Designing a minibinder against a Beijerinckiaceae phospholipid-binding protein

How do you grip a site made almost entirely of loops, where proline rings and other nonpolar groups sit among charges and backbone atoms that would otherwise bond to water? That was the problem for a 93-residue helical minibinder facing this PBP-family phospholipid-binding protein from Beijerinckiaceae.

Target sequence: MLEKMPPSGHLPRNVRPGLENLVYASDATEAPQSIRVESVAFDDHHPIPPLFTAEGESCSPPLRWRGVPDGAKAIVLIVEDADSPTPEPLVHALAWKTPGCDDDLIPGALTGKSAAIEGLRLGLNSFLTADWLPPDPPPGHGPHRYVFQVFAVDADAPKSEGAPDRTEVVNAMRGRVLAKGRLIGVYERAV

Starting binder: MSHLIKYMLKVLKRMMTNLGKRKKGLSDDDDDFDLDKDFDPDDLDDDEINRILEMLKSVIDFIEEAGDEEDEEVLEELEELYEKLMEVLEKRR

The two are predicted to dock like this:
């Protein structure tokens, strides 16, 4: 039998993937970090209101992005938990949106059962549904960073018949990202 | 069992359930799917099996490092599932 949790100051290897394992940090998405990503619901590095989590209404938060360069065909949105206790960051949302321009998403826009939004196609979260997977981190694990990543791309959407997964979206973007930006929201569940 | 182990098991079980449902044409909110009865690894492609294996290895490694006596039975079950999935991949090569 392995020993219980190590003493304070030692954490198991797979406790948090980290920011370096995000799609945003990948060589596939190398680009100028010139897109400003914001939400009216929370400031960068500040708490996501519980309304948008499993402890609330489980709808996606509002989002806006500005600074999309000329020539972009589409916007790719990827939301990942940099601190999930999983080998890679848990994917909370994927979307491909046309046209590639400055835009906004209303609350709930990434929820799969909401009214269709023109030009918005949802991909698969890590639970393999085309939906907003609300934050629901383990109680007592500390704060998790949910990273809302926006990529302006000069690429066509994946041609899969169903909702694309993370791998398909990343492969479609590879070497085609004109600009990117991110917004970090934090959420924590107490024991 | 710690909250971390419970969370990792939840992720694993949800991935397997949703993959199984998709292969049988069921919707995400269909509650007639029984993971023990209806899940068939032969229905999954190699990439899907490898995603499950990555999560399985992460849970197994975590329990081996940080688990206790009450987690031993779960660890044995996860190791058995890991070997079963590896055999499916090996037979396809």

All structures, and all verdicts on whether binding rose, fell or held, were computed rather than measured. Each round made one or two swaps in the reference, meaning the best design so far. Swap positions always refer to the binder.

1. The first entry, D to P at position 28 with E to R at position 54, was a predicted improvement on the starting reference. In a binder loop, proline rested against target T129 as aspartate had. On helix 2, the glutamate had only grazed target P87, whereas arginine formed a salt bridge with target E88. Matching that charge plausibly helped, though the binder also shifted and neither swap was tested alone. Both were carried forward.

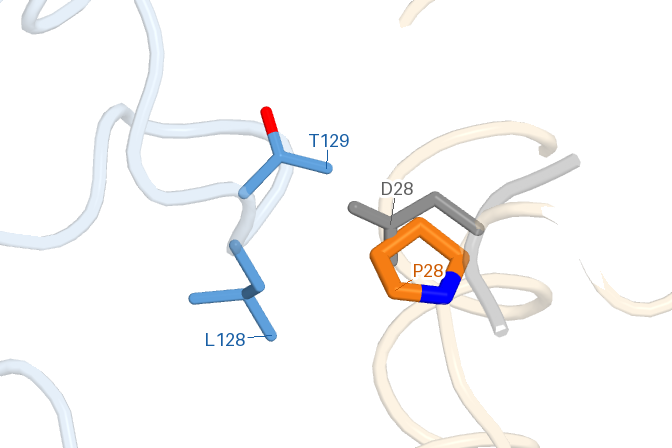
D to P at position 28 beside target L128 and T129, with the old side chain gray, the new one orange and target residues blue. Only one of the repeated predictions is pictured each time, with dashes for its possible hydrogen bonds; only those that persist from model to model count as bonds in the text.

2. Next to the reference, the variant with K to Y at position 10 and M to G at position 55 was predicted to bind worse. Helix 1 traded a salt bridge to target D136 for packing against target F127, and its first turn lost contacts with target P138 and P139. On helix 2, glycine gave up methionine's contact with target T86 and may also have loosened the helix.

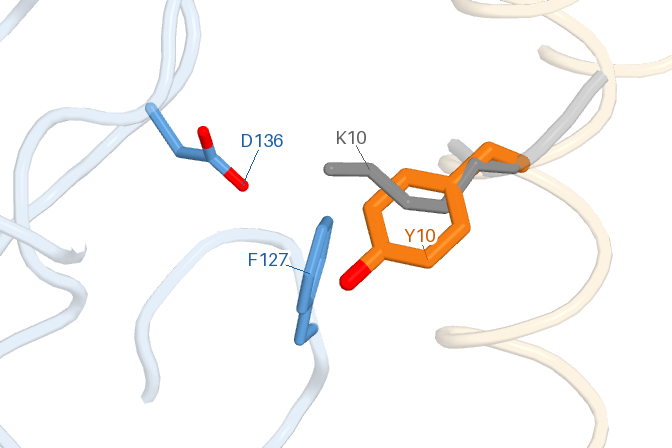
K to Y at position 10, with target F127 and D136.

3. In the computational screen, Y to M at position 7 with R to T at position 54 was predicted to weaken binding greatly. The tyrosine on helix 1 had nestled among target P85, L90, P137 and P138, and the arginine had paired with target E88. The variant could not be placed reliably, so its contacts are unknown. Aromatic rings stack well on prolines, which makes the lost ring a reasonable suspect alongside the lost charge.

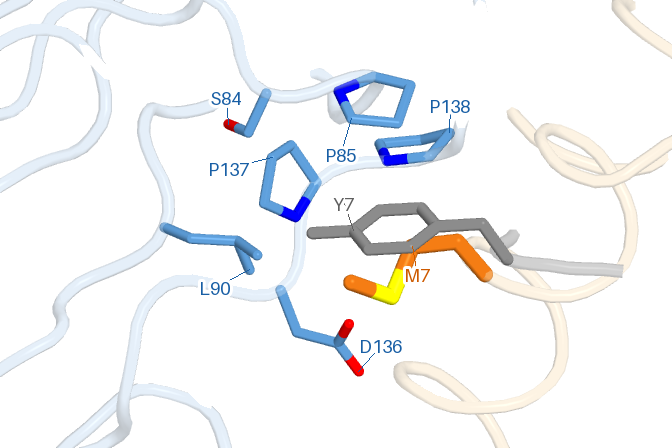
Y to M at position 7, with target P85, L90, P137 and P138.

4. When it came to H to Y at position 3 and L to E at position 19, modelled binding got far worse. On helix 1, tyrosine only brushed target P139, where histidine had packed, and glutamate lost leucine's hold on target L128. A carboxylate is a poor partner for a leucine, which may have contributed. The binder also moved, and its P28 left target T129.

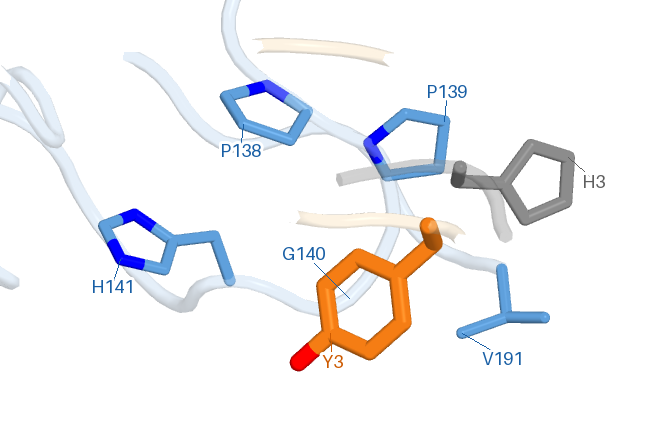
H to Y at position 3, with target P138, P139 and H141.

5. Assessed with D to K at position 61 and F to E at position 62, the binder outperformed the reference in the prediction. These helix 2 residues were peripheral: position 61 went from skimming target S8 to skimming target L11, and position 62 from no stable contact to a faint one with target R13. Some contacts elsewhere were lost, so the interface offers no clear explanation. Both swaps were kept.

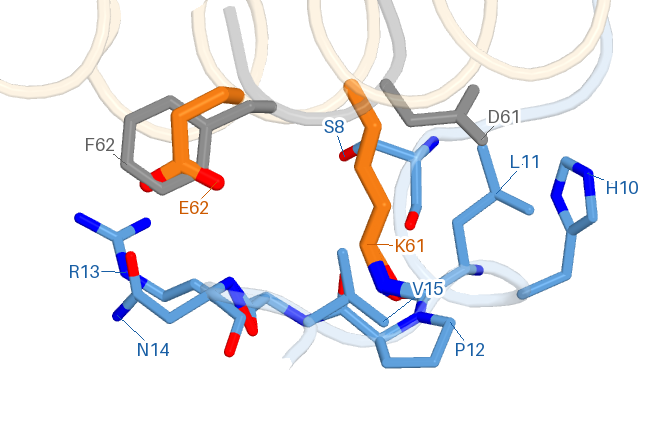
D to K at position 61 and F to E at position 62, with target S8, L11 and R13.

6. Swapping I to L at position 60 and E to M at position 79 appeared to impair predicted binding. Neither original residue had held the target consistently. The leucine on helix 2 now just reached target M5, and the methionine on helix 3 lay against target M1 and M5. The added nonpolar contact did not pay off, for reasons that remain unclear.

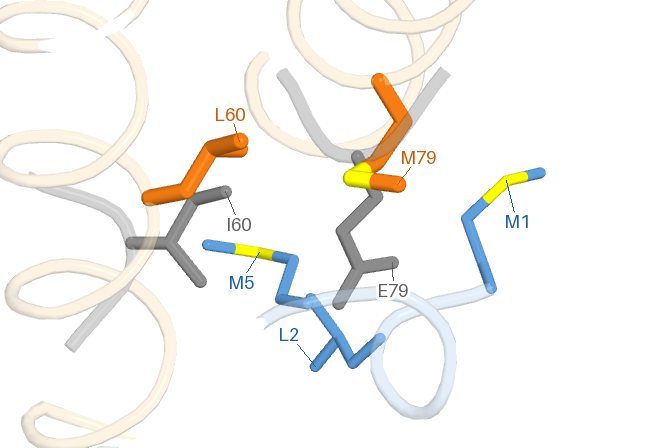
I to L at position 60 and E to M at position 79, with target M1, L2 and M5.

7. The next entry, K to L at position 57, was a computed regression from the reference. Neither side chain made lasting contact with the target from this spot on helix 2, so any cause was probably indirect.

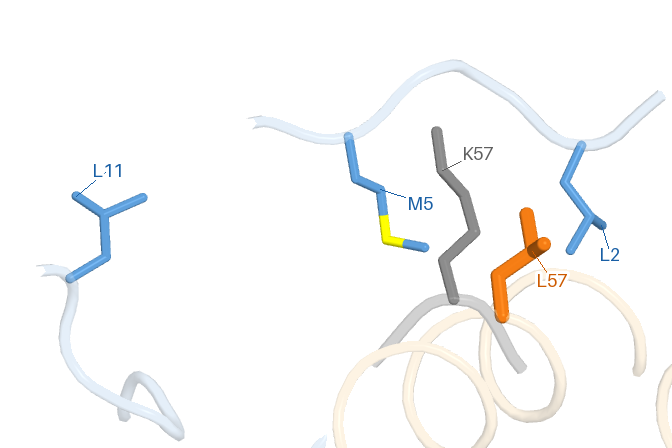
K to L at position 57, with target L2, M5 and L11.

8. Compared with the reference, the variant with L to S at position 4 and M to S at position 55 was expected to bind far worse. Position 4 on helix 1 still touched target P85, but position 55 let go of target T86. The binder shifted, and its R54 lost target P87 and E88. Two small polar side chains probably offered too little surface to hold it against this loop.

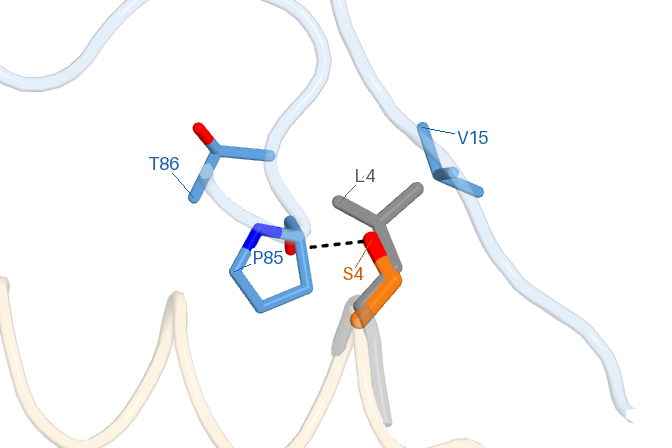
L to S at position 4, with target V15, P85 and T86 and the old binder overlaid on the new pose.

9. The screen predicted that N to H at position 18 with R to K at position 54 would weaken binding. The asparagine on helix 1 had hydrogen-bonded to the backbone of target F127, while histidine bonded to target D165 and leaned on target L128. Lysine stayed against target P87 but made no bridge to target E88, despite its positive charge. The repositioned binder also lost its salt bridge to target D136, so the new contacts seem not to have repaid the old.

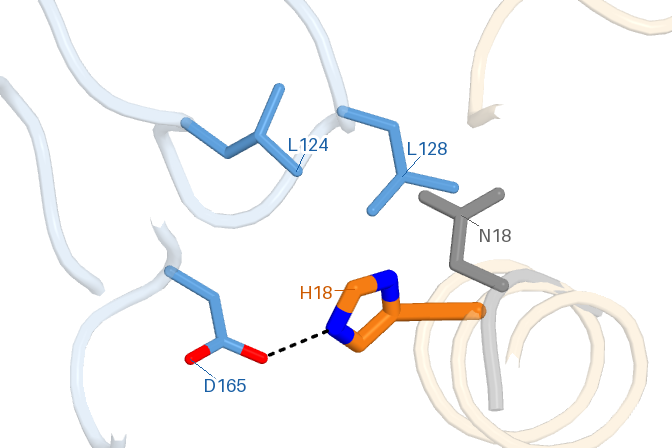
N to H at position 18, with target L124, L128 and D165 and the old binder overlaid on the new pose.

10. As for N to R at position 18 with E to L at position 79, computed binding got worse. Arginine replaced the backbone bond to target F127 with a salt bridge to target D165, while position 79 remained without a steady partner. As in round 9, the binder moved, separating its L19 from target L128 and its P28 from target T129. A larger residue reaching for target D165 may pull the binder out of register.

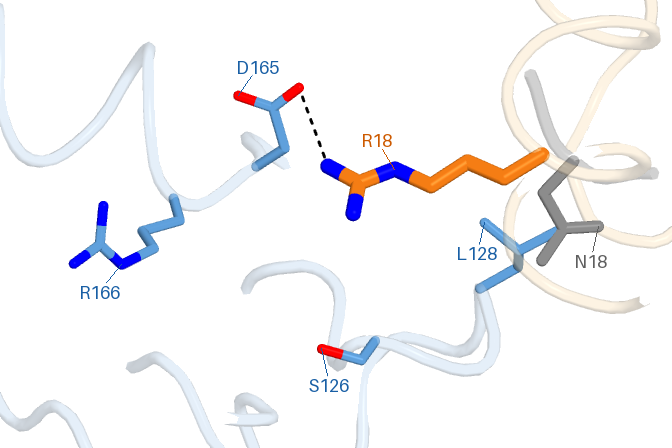
N to R at position 18, with target L128 and D165 and the old binder overlaid on the new pose.

11. Evaluated with M to W at position 8 and P to N at position 28, the binder was predicted to underperform the reference by a wide margin. The methionine on helix 1 had sat against target P85, and the proline against target T129. No trustworthy arrangement emerged for the variant, so crowding by the bulky indole is only a guess.

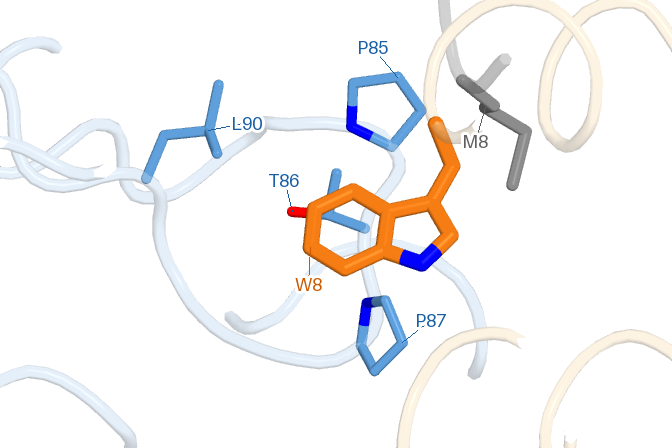
M to W at position 8, with target P85, T86, P87 and L90.

12. On its own, M to R at position 55 appeared to impair binding in the model. The side chain moved from target T86 to target P87, and binder R51 regained a salt bridge with target D165. Together with the glycine and serine variants, this suggests that methionine's fit against target T86 mattered.

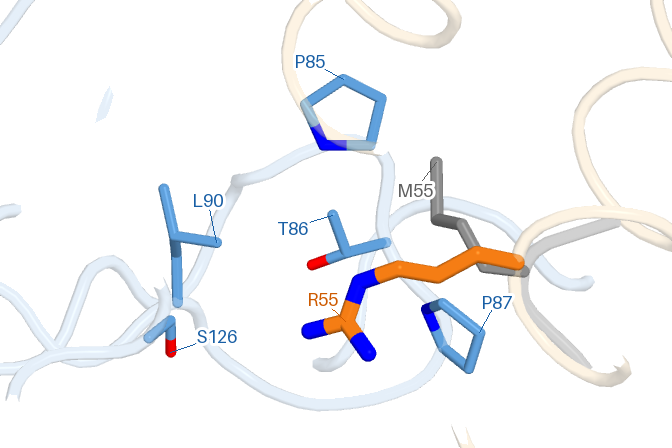
M to R at position 55, with target T86 and P87.

13. The entry M to Q at position 15 was a predicted improvement on the reference. Methionine on helix 1 had made only glancing contact with target S126 and L128, whereas glutamine hydrogen-bonded to the backbone of target S126. An amide of similar length probably satisfied a polar group that methionine could not. This swap joined the reference.

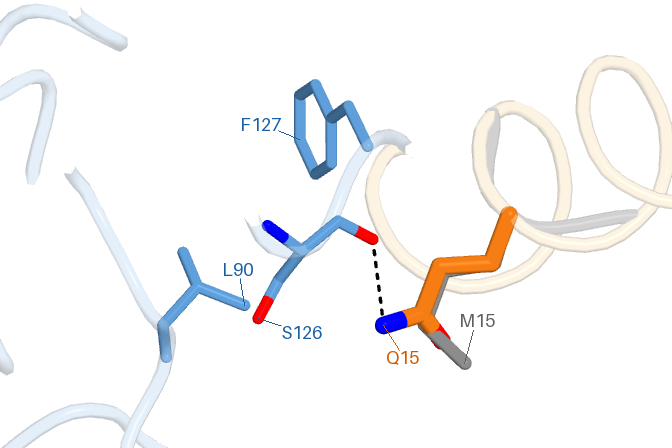
M to Q at position 15, with target L90, S126 and F127.

14. Next to the reference, the variant with H to N at position 3 and R to Q at position 22 was predicted to bind about equally well. Asparagine kept the packing against target P139 and added a hydrogen bond to its backbone. At the other end of helix 1, glutamine gave up arginine's contact with target L128 and scarcely reached target L124. A gain and a loss may have cancelled, and the reference stood.

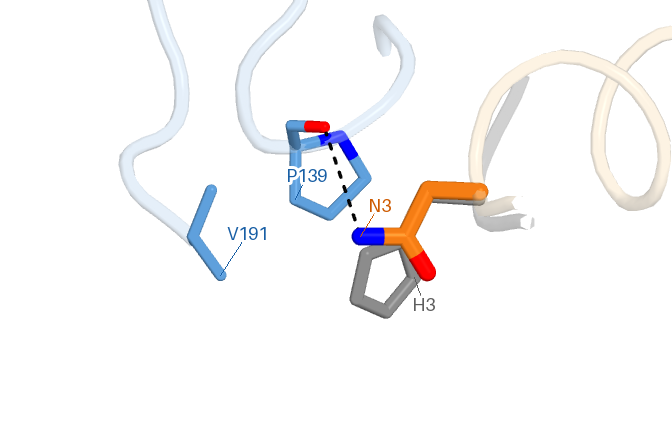
H to N at position 3, with target P139 and V191.

15. In the screen, R to D at position 22 with P to S at position 28 was predicted to weaken binding. Arginine's long side chain had lain against target L128, but the short aspartate found no stable partner. Serine kept only a trace of proline's contact with target T129. Thinner packing along this target loop is a likely cause.

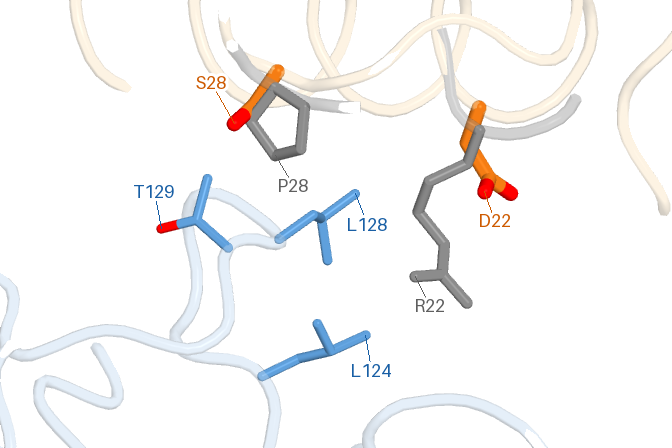
R to D at position 22 and P to S at position 28, with target L124, L128 and T129.

The best design came from round 13 and carried binder Q15, P28, R54, K61 and E62. Its interface was modelled with confidence, and it was predicted to bind far better than the start.

Final binder: MSHLIKYMLKVLKRQMTNLGKRKKGLSPDDDDFDLDKDFDPDDLDDDEINRILRMLKSVIKEIEEAGDEEDEEVLEELEELYEKLMEVLEKRR

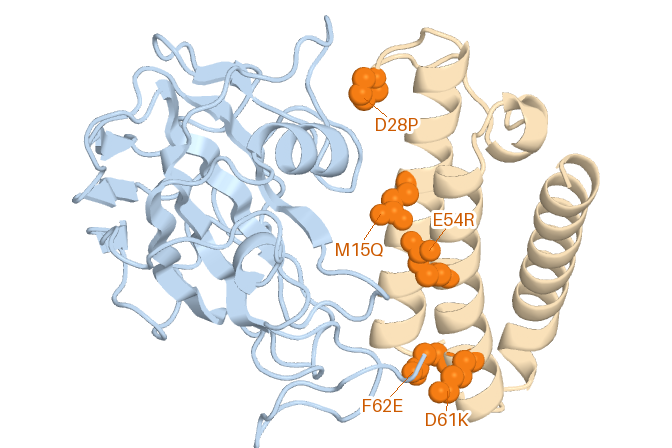
The final complex, with the target pale blue, the binder pale orange and side chains that differ from the start as orange spheres.

So what does this target want? The predictions favor a helix 1 that covers the target's prolines, with nonpolar L4 and M8 against target P85, aromatic Y7 across target P85, P137 and P138, and histidine or perhaps asparagine at position 3 against target P139. Further along, binder V11 and R14 cover target F127, binder L19 and R22 cover target L128, and binder P28 meets target T129. Helix 2 supplies a flexible, nonpolar M55 against target T86. For polar contacts, the predictions favor amides at positions 15 and 18 for the backbone of target S126 and F127, lysine at 10 for target D136, and arginine at 54 for target E88.

Among these, only positions 15 and 55 were tested alone, so the rest is inferred from paired swaps or modelled contacts. With that caveat, the predictions argue against shrinking the packing residues, placing acids beside target L128, enlarging position 18 toward target D165, or adding hydrophobic residues away from the main interface.